Student: The target is a PemK-like protein from Veillonellaceae: MIGWYCIATFPYYDNQNNRNAFKRRPMLVIGQADTSDFVTLPISKVSYRENIDIEYDIAIQIADYPRMQSRSDSYVRTHKQTITHRADITRSVVNVKEEYSDLWLEILSKVEDFQRKLTNTGLE

The starting minibinder is: NPDNRRSFSWMGELADAWDSPEFGRRAREYADEIERYLRRHPRASRFARALLEAQRRQLRELARRSQ

Backbone model:
Amino acid sequence: MIGWYCIATFPYYDNQNNRNAFKRRPMLVIGQADTSDFVTLPISKVSYRENIDIEYDIAIQIADYPRMQSRSDSYVRTHKQTITHRADITRSVVNVKEEYSDLWLEILSKVEDFQRKLTNTGLE
Amino acid sequence: NPDNRRSFSWMGELADAWDSPEFGRRAREYADEIERYLRRHPRASRFARALLEAQRRQLRELARRSQ
Repeated sequence: MIGWYCIATFPYYDNQNNRNAFKRRPMLVIGQADTSDFVTLPISKVSYRENIDIEYDIAIQIADYPRMQSRSDSYVRTHKQTITHRADITRSVVNVKEEYSDLWLEILSKVEDFQRKLTNTGLE
Repeated sequence: NPDNRRSFSWMGELADAWDSPEFGRRAREYADEIERYLRRHPRASRFARALLEAQRRQLRELARRSQ
């Protein structure tokens, strides 16, 4: 699973329509956490441009990465590392580590840089 | 699903919310969630354990400074 761009689906209650619903969350698997858990990065639109992190959001334009089959231009959010249970992954789309290796290496570099930034911020 | 925090993504939100009045509380809550995850998963991979322990230490320090 490492390197795979996936779709995770999470249940939630839709208060507006008074019913159960599901959130679709595209994400990239960057590591194994435990037997049934992955370390993942979200890939999504950023609804408010002021929330785009120039340093850690990596733009994914549809035209540049056609095999990702993205619904819209989006960002890999390398600073929003997540633990995702395998049971929440409903579709595996493309292996970014294999098919888009330069993008893969850039993503991992940003993940490492973000961890260092947090260490430095915590020391101040 | 109150005890099934299988997924969490909070580090970027905390970085963006540095000046938020809720920052210290959120940082402490997420550090506690990481601690619970690590206790429940003693066999977590070296990669995930190193990541989560670093994040927990950062969050505890940030929460302490916001008090």

All structures and outcomes here are model predictions, untested by experiment.

Does mutating binder Ser9 to Glu, Gln55 to Ile, Gln58 to Lys and Glu61 to Arg damage binding?

Tutor: It does; predicted binding suffers. Neither version docks reliably, so no contacts explain why. The start remains the working design.

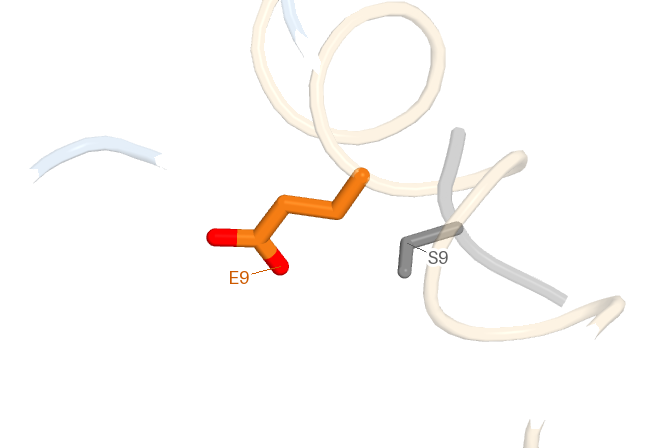
Ser9 to Glu is overlaid on the variant's pose, old side chain gray and new orange, with no target residues (blue elsewhere) near enough to draw. Here and below, any dashes link polar atoms that lie close in one sampled model; only those that persist from model to model count as bonds in the text.

Student: How would Arg6 to Met, Phe47 to Leu, Leu51 to Phe and Leu62 to Ile change the binder's engagement?

Tutor: They weaken predicted engagement. Placement remains too uncertain to suggest a cause.

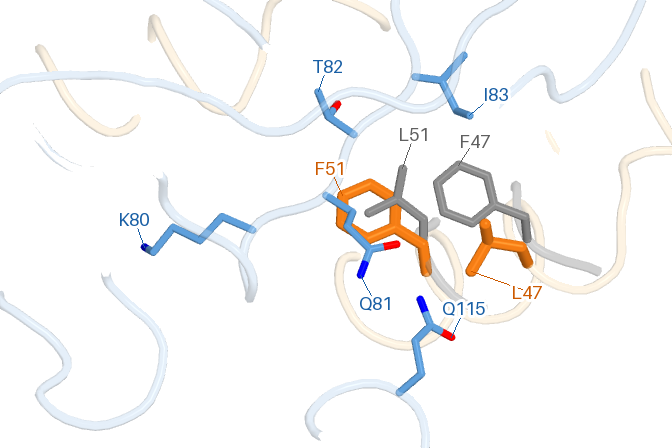
Leu51 to Phe and Phe47 to Leu are overlaid on the variant's pose near target Gln81, Ile83 and Gln115.

Student: How would Ala48 to Asp, in the binder's second helix, change the interaction?

Tutor: It is expected to weaken it, again without trustworthy contacts to interpret.

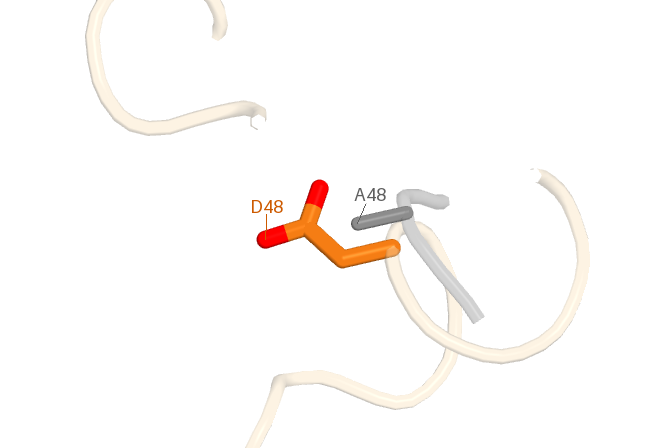
Ala48 to Asp is overlaid on the variant's pose, with no target residue nearby.

Student: Does Ala50 to Ser, in the same helix, sacrifice binding strength?

Tutor: No, predicted strength improves, and this becomes the working design. The binder now has a credible placement, with its Ser50 backbone hydrogen-bonding to target Gln115. Alanine has the same backbone, so that bond alone doesn't explain the gain.

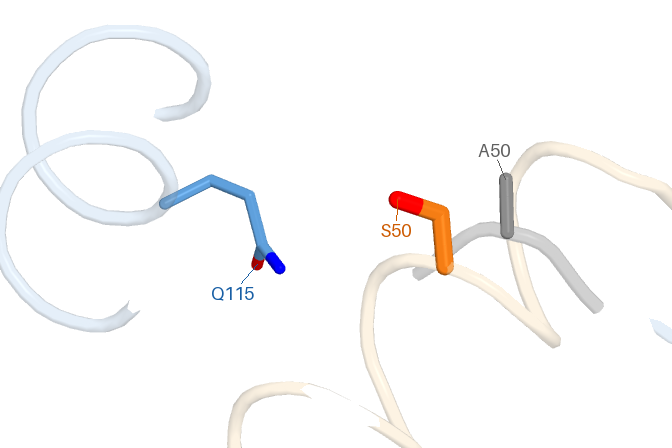
Ala50 to Ser is shown beside target Gln115.

Student: Binder Ser9 grazes target Lys80 and Thr82, binder Trp18 has no consistent partner, and binder Ala54 rests on target Leu118. Do Ser9 to Glu, Trp18 to Arg and Ala54 to Ser damage binding?

Tutor: They do; predicted binding suffers greatly. The placement becomes uncertain, and the loss can't be assigned to one mutation.

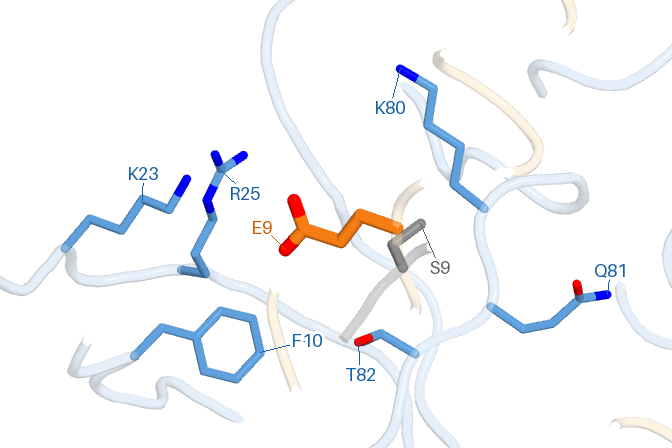
Ser9 to Glu is shown near target Lys80, Gln81 and Thr82.

Student: How would Ala54 to Ser alone change engagement at target Leu118?

Tutor: It weakens modelled engagement, though less than the triple mutation, and docking is again unreliable. A hydroxyl may be poorly accommodated beside leucine in this version of the helix.

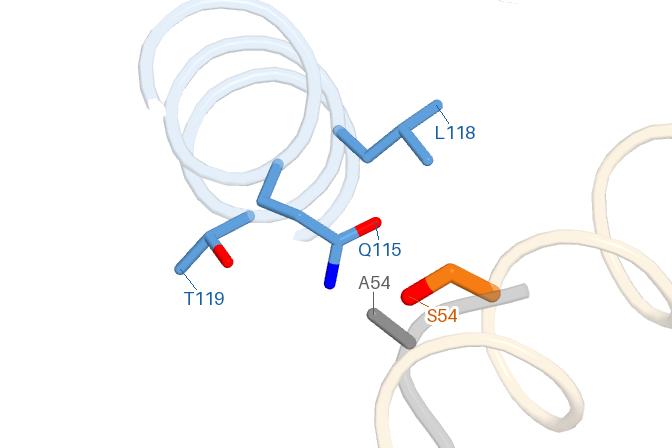
Ala54 to Ser is shown with target Gln115, Leu118 and Thr119.

Student: Binder Ser7 touches target Phe10 and hydrogen-bonds to Asp88 and the His85 backbone. Binder Ser45 bonds to the target backbone at Gln32 and Ala33, while binder Ala54 and Gln58 meet target Leu118. How would Ser7 to Gly, Ser45 to Glu, Ala54 to Val and Gln58 to Ile change the interaction?

Tutor: They are predicted to weaken it sharply, leaving no dependable placement. Losing two hydrogen-bonding hydroxyls is one plausible cause.

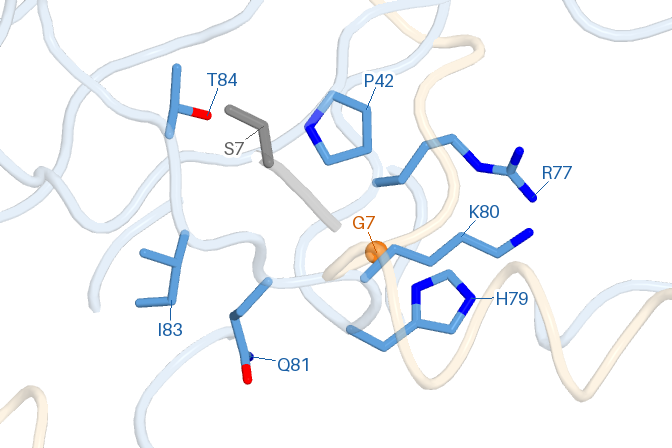
Ser7 to Gly is overlaid on the earlier pose near target Gln81, Ile83 and Thr84.

Student: Do Asn1 to Asp, Trp10 to Phe, Ala15 to Leu and Ser45 to Thr sacrifice strength? Besides Ser45, only binder Trp10 has a steady partner, target Ile83.

Tutor: No, computed strength improves, and all four enter the working design. Binder Thr45 keeps serine's hydrogen bonds and adds packing against target Gln32 and Ala33, probably through its extra methyl group. The other three make no consistent contact here, though that doesn't prove threonine is responsible.

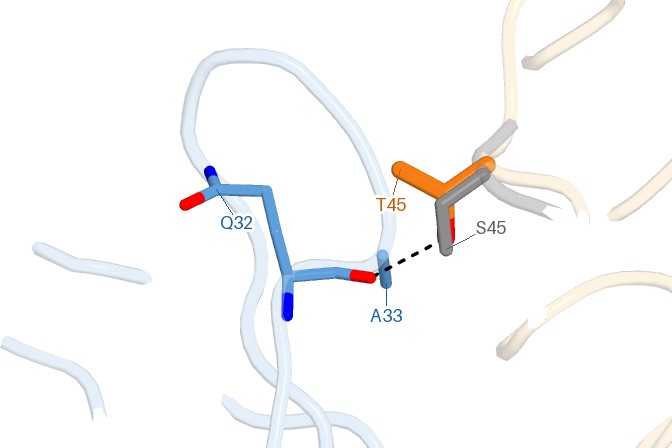
Ser45 to Thr is shown with target Gln32 and Ala33.

Student: Binder Ser7 and Ser9 now touch target Phe10 and Thr82 respectively, and binder Glu13 forms a salt bridge with target Lys80. Do Ser7 to Lys, Ser9 to Leu, Glu13 to Trp and Thr45 to Arg damage binding?

Tutor: They do; predicted binding suffers badly, with no reliable docking. Four larger side chains may crowd the interface while removing the charge pair and threonine's close fit.

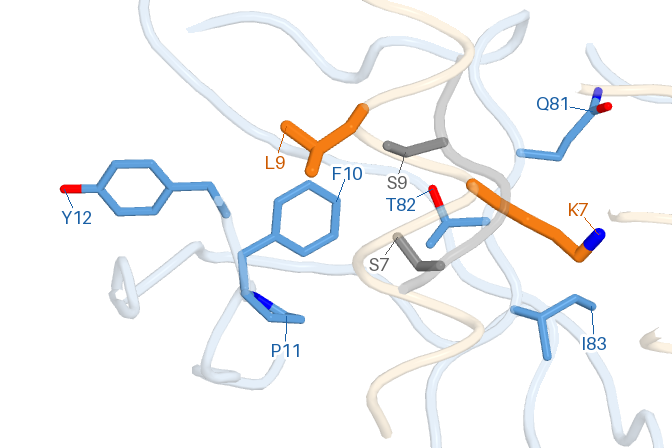
Ser7 to Lys and Ser9 to Leu are overlaid on the earlier pose near target Phe10, Thr82 and Ile83.

Student: How would Glu13 to Asn, Ala48 to Gly and Arg65 to His change engagement? Besides that salt bridge, binder Ala48 sits against target Ala33, and binder Arg65 brushes target Glu124.

Tutor: They greatly weaken predicted engagement, and the placement becomes unclear. Asparagine lacks the charge to pair with lysine, while glycine removes a packing methyl and can loosen a helix. Either could contribute.

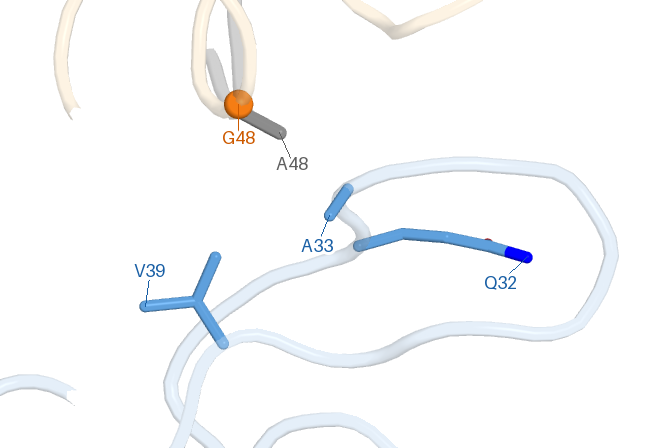
Ala48 to Gly is shown with target Gln32, Ala33 and Val39.

Student: Binder Ala54 now skims target Gln115 and Thr119, binder Gln55 hydrogen-bonds to target Gln81, and binder Gln58 lies against target Leu118. How would Ala54 to Ser, Gln55 to His and Gln58 to Ala change the interaction?

Tutor: They are predicted to strengthen it greatly, giving a new working design. Binder Ser54 hydrogen-bonds to target Gln115 and nestles against it and Leu118. Binder His55 contacts target Gln81, Phe114 and Leu118, and binder Ala58 still reaches that leucine. Elsewhere, binder Ser50 gains a side-chain bond to target Gln115 and binder Leu62 meets target Thr121, although binder Ser7, Leu51 and Leu52 lose some packing.

Ala54 to Ser was unfavorable alone, so context seems to matter. Perhaps the histidine ring and smaller alanine let the helix settle where serine's hydroxyl finds a partner.

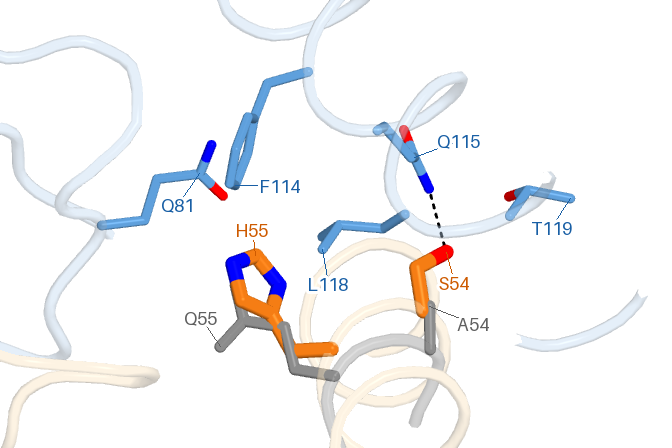
Gln55 to His and Ala54 to Ser are shown with target Gln81, Phe114, Gln115 and Leu118.

Student: Binder Arg6 leans on target His85 and forms a salt bridge with Asp88. Does Arg6 to Met sacrifice strength?

Tutor: Yes, much predicted strength is sacrificed. Methionine only grazes target Thr82 and Ile83. Binder Ser7 also loses its bonds to target His85 and Asp88, and binder Phe8 its backbone bond to target Ile83. The charge pair probably anchors this whole stretch of loop.

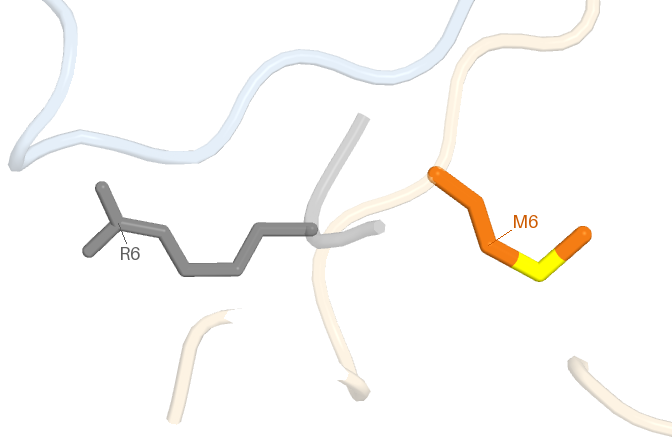
Arg6 to Met is overlaid on the variant's pose, with no target residue close enough to draw.

Student: Binder Phe8 meets target Ile83 through packing as well as that backbone bond. Does Phe8 to Leu damage binding?

Tutor: It does; modelled binding suffers. Leucine keeps both contacts, and its backbone adds a bond to target Thr82. However, binder Arg6 loses target His85 and Asp88, and binder Ser7 loses its bond to that histidine. The aromatic ring may help position its neighbors.

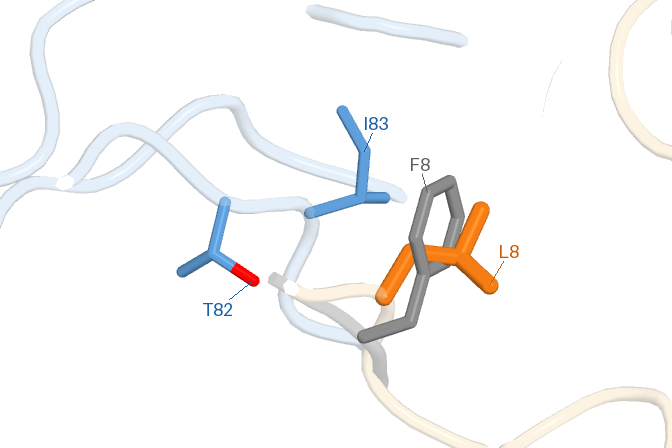
Phe8 to Leu is shown with target Thr82 and Ile83.

Student: How would Phe8 to Asp, Ser54 to Val and Arg57 to His change engagement? The first two hold target Ile83 and Gln115, while the arginine just reaches target Gly122.

Tutor: They weaken predicted engagement severely, and the binder shifts. Its Asp8 finds no steady partner, its Arg6 anchor is lost, and its Val54 touches target Leu118 without bonding to Gln115. A charge beside isoleucine and a missing hydroxyl could both be costly.

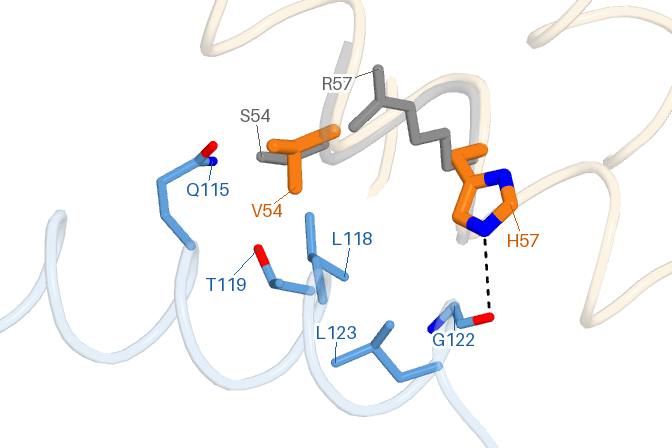
Ser54 to Val and Arg57 to His are shown with target Gln115, Leu118 and Gly122.

Student: Binder Ser7 bonds to target His85 and Asp88, and binder Asp16 touches target Asn51 and pairs with Lys80. Binder Arg43 brushes target Ala33 and Asp34, while binder Phe47 covers target Ile30, Gly31 and Val39. How would Ser7 to Asp, Asp16 to Asn, Arg43 to Ser and Phe47 to His change the interaction?

Tutor: They are expected to weaken it greatly. The binder moves, its Asp7 and Asn16 lack steady contacts, and its Arg5 replaces Arg6 in pairing with target Asp88. Binder Ser43 stays peripheral, while binder His47 retains target Ile30 and Val39 and bonds to Gln81. Repulsion from target Asp88 and the lost bridge to Lys80 are plausible causes.

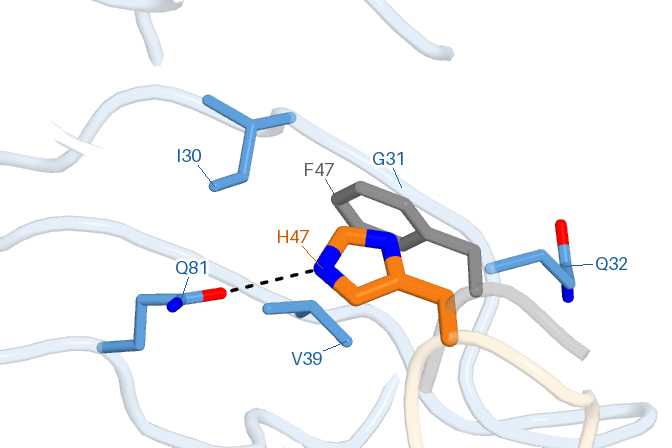
Phe47 to His is shown with target Ile30, Val39 and Gln81.

Student: Does Ser54 to Tyr, at the contact with target Gln115 and Leu118, sacrifice strength?

Tutor: Yes, predicted strength falls steeply. Tyrosine lies against target Thr119 and Leu123 instead, and binder Ser50 loses its backbone bond to target Gln115. The ring is probably too large for serine's niche.

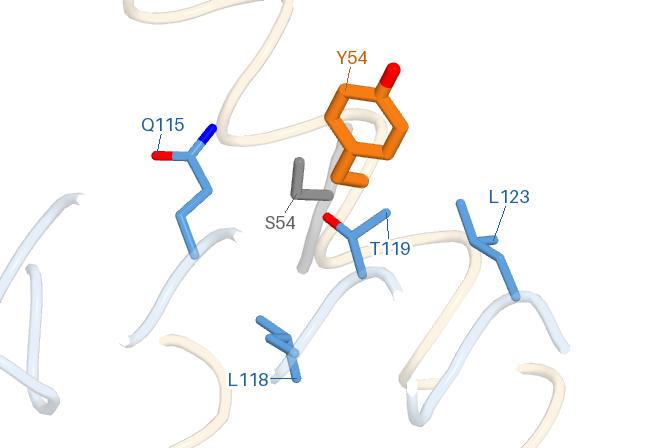
Ser54 to Tyr is shown with target Gln115, Leu118, Thr119 and Leu123.

Student: Which design is best overall?

Tutor: The one carrying Asn1 to Asp, Trp10 to Phe, Ala15 to Leu, Ser45 to Thr, Ala50 to Ser, Ala54 to Ser, Gln55 to His and Gln58 to Ala. It has a confidently modelled interface and is predicted to bind far better than the start: DPDNRRSFSFMGELLDAWDSPEFGRRAREYADEIERYLRRHPRATRFARSLLESHRRALRELARRSQ

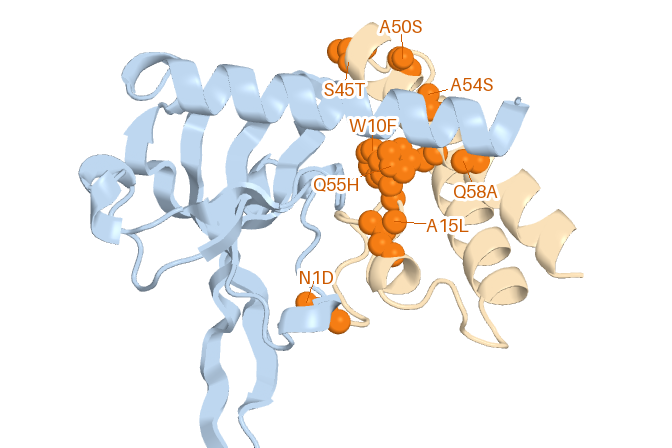
The final complex shows the target in pale blue and the binder in pale orange, with mutated side chains as orange spheres.

Student: What does this target want from a binder?

Tutor: The predictions favor a loop running along the target's Gln81 to Asp88 stretch, with a positive binder Arg6, a hydrogen-bonding Ser7 and an aromatic Phe8. In the final model, binder Phe10 also lies along this stretch, binder Leu15 reaches target His79 and Phe114, and the binder's acidic Glu13 and Asp16 pair with target Lys80.

Around target Ile30 to Ala33, they favor the binder's compact, hydroxyl-bearing Thr45 and nonpolar Phe47 and Ala48, though the evidence comes mostly from combined mutations. Against target Phe114, Gln115 and Leu118, they favor small hydrogen-bonding serines at binder positions 50 and 54, the latter together with His55 and Ala58.

They argue against removing the binder's charge pairs, placing acids at its positions 7 or 8, or adding bulk at 45 or 54. Even a mutation that keeps its own contacts can cost its neighbors theirs.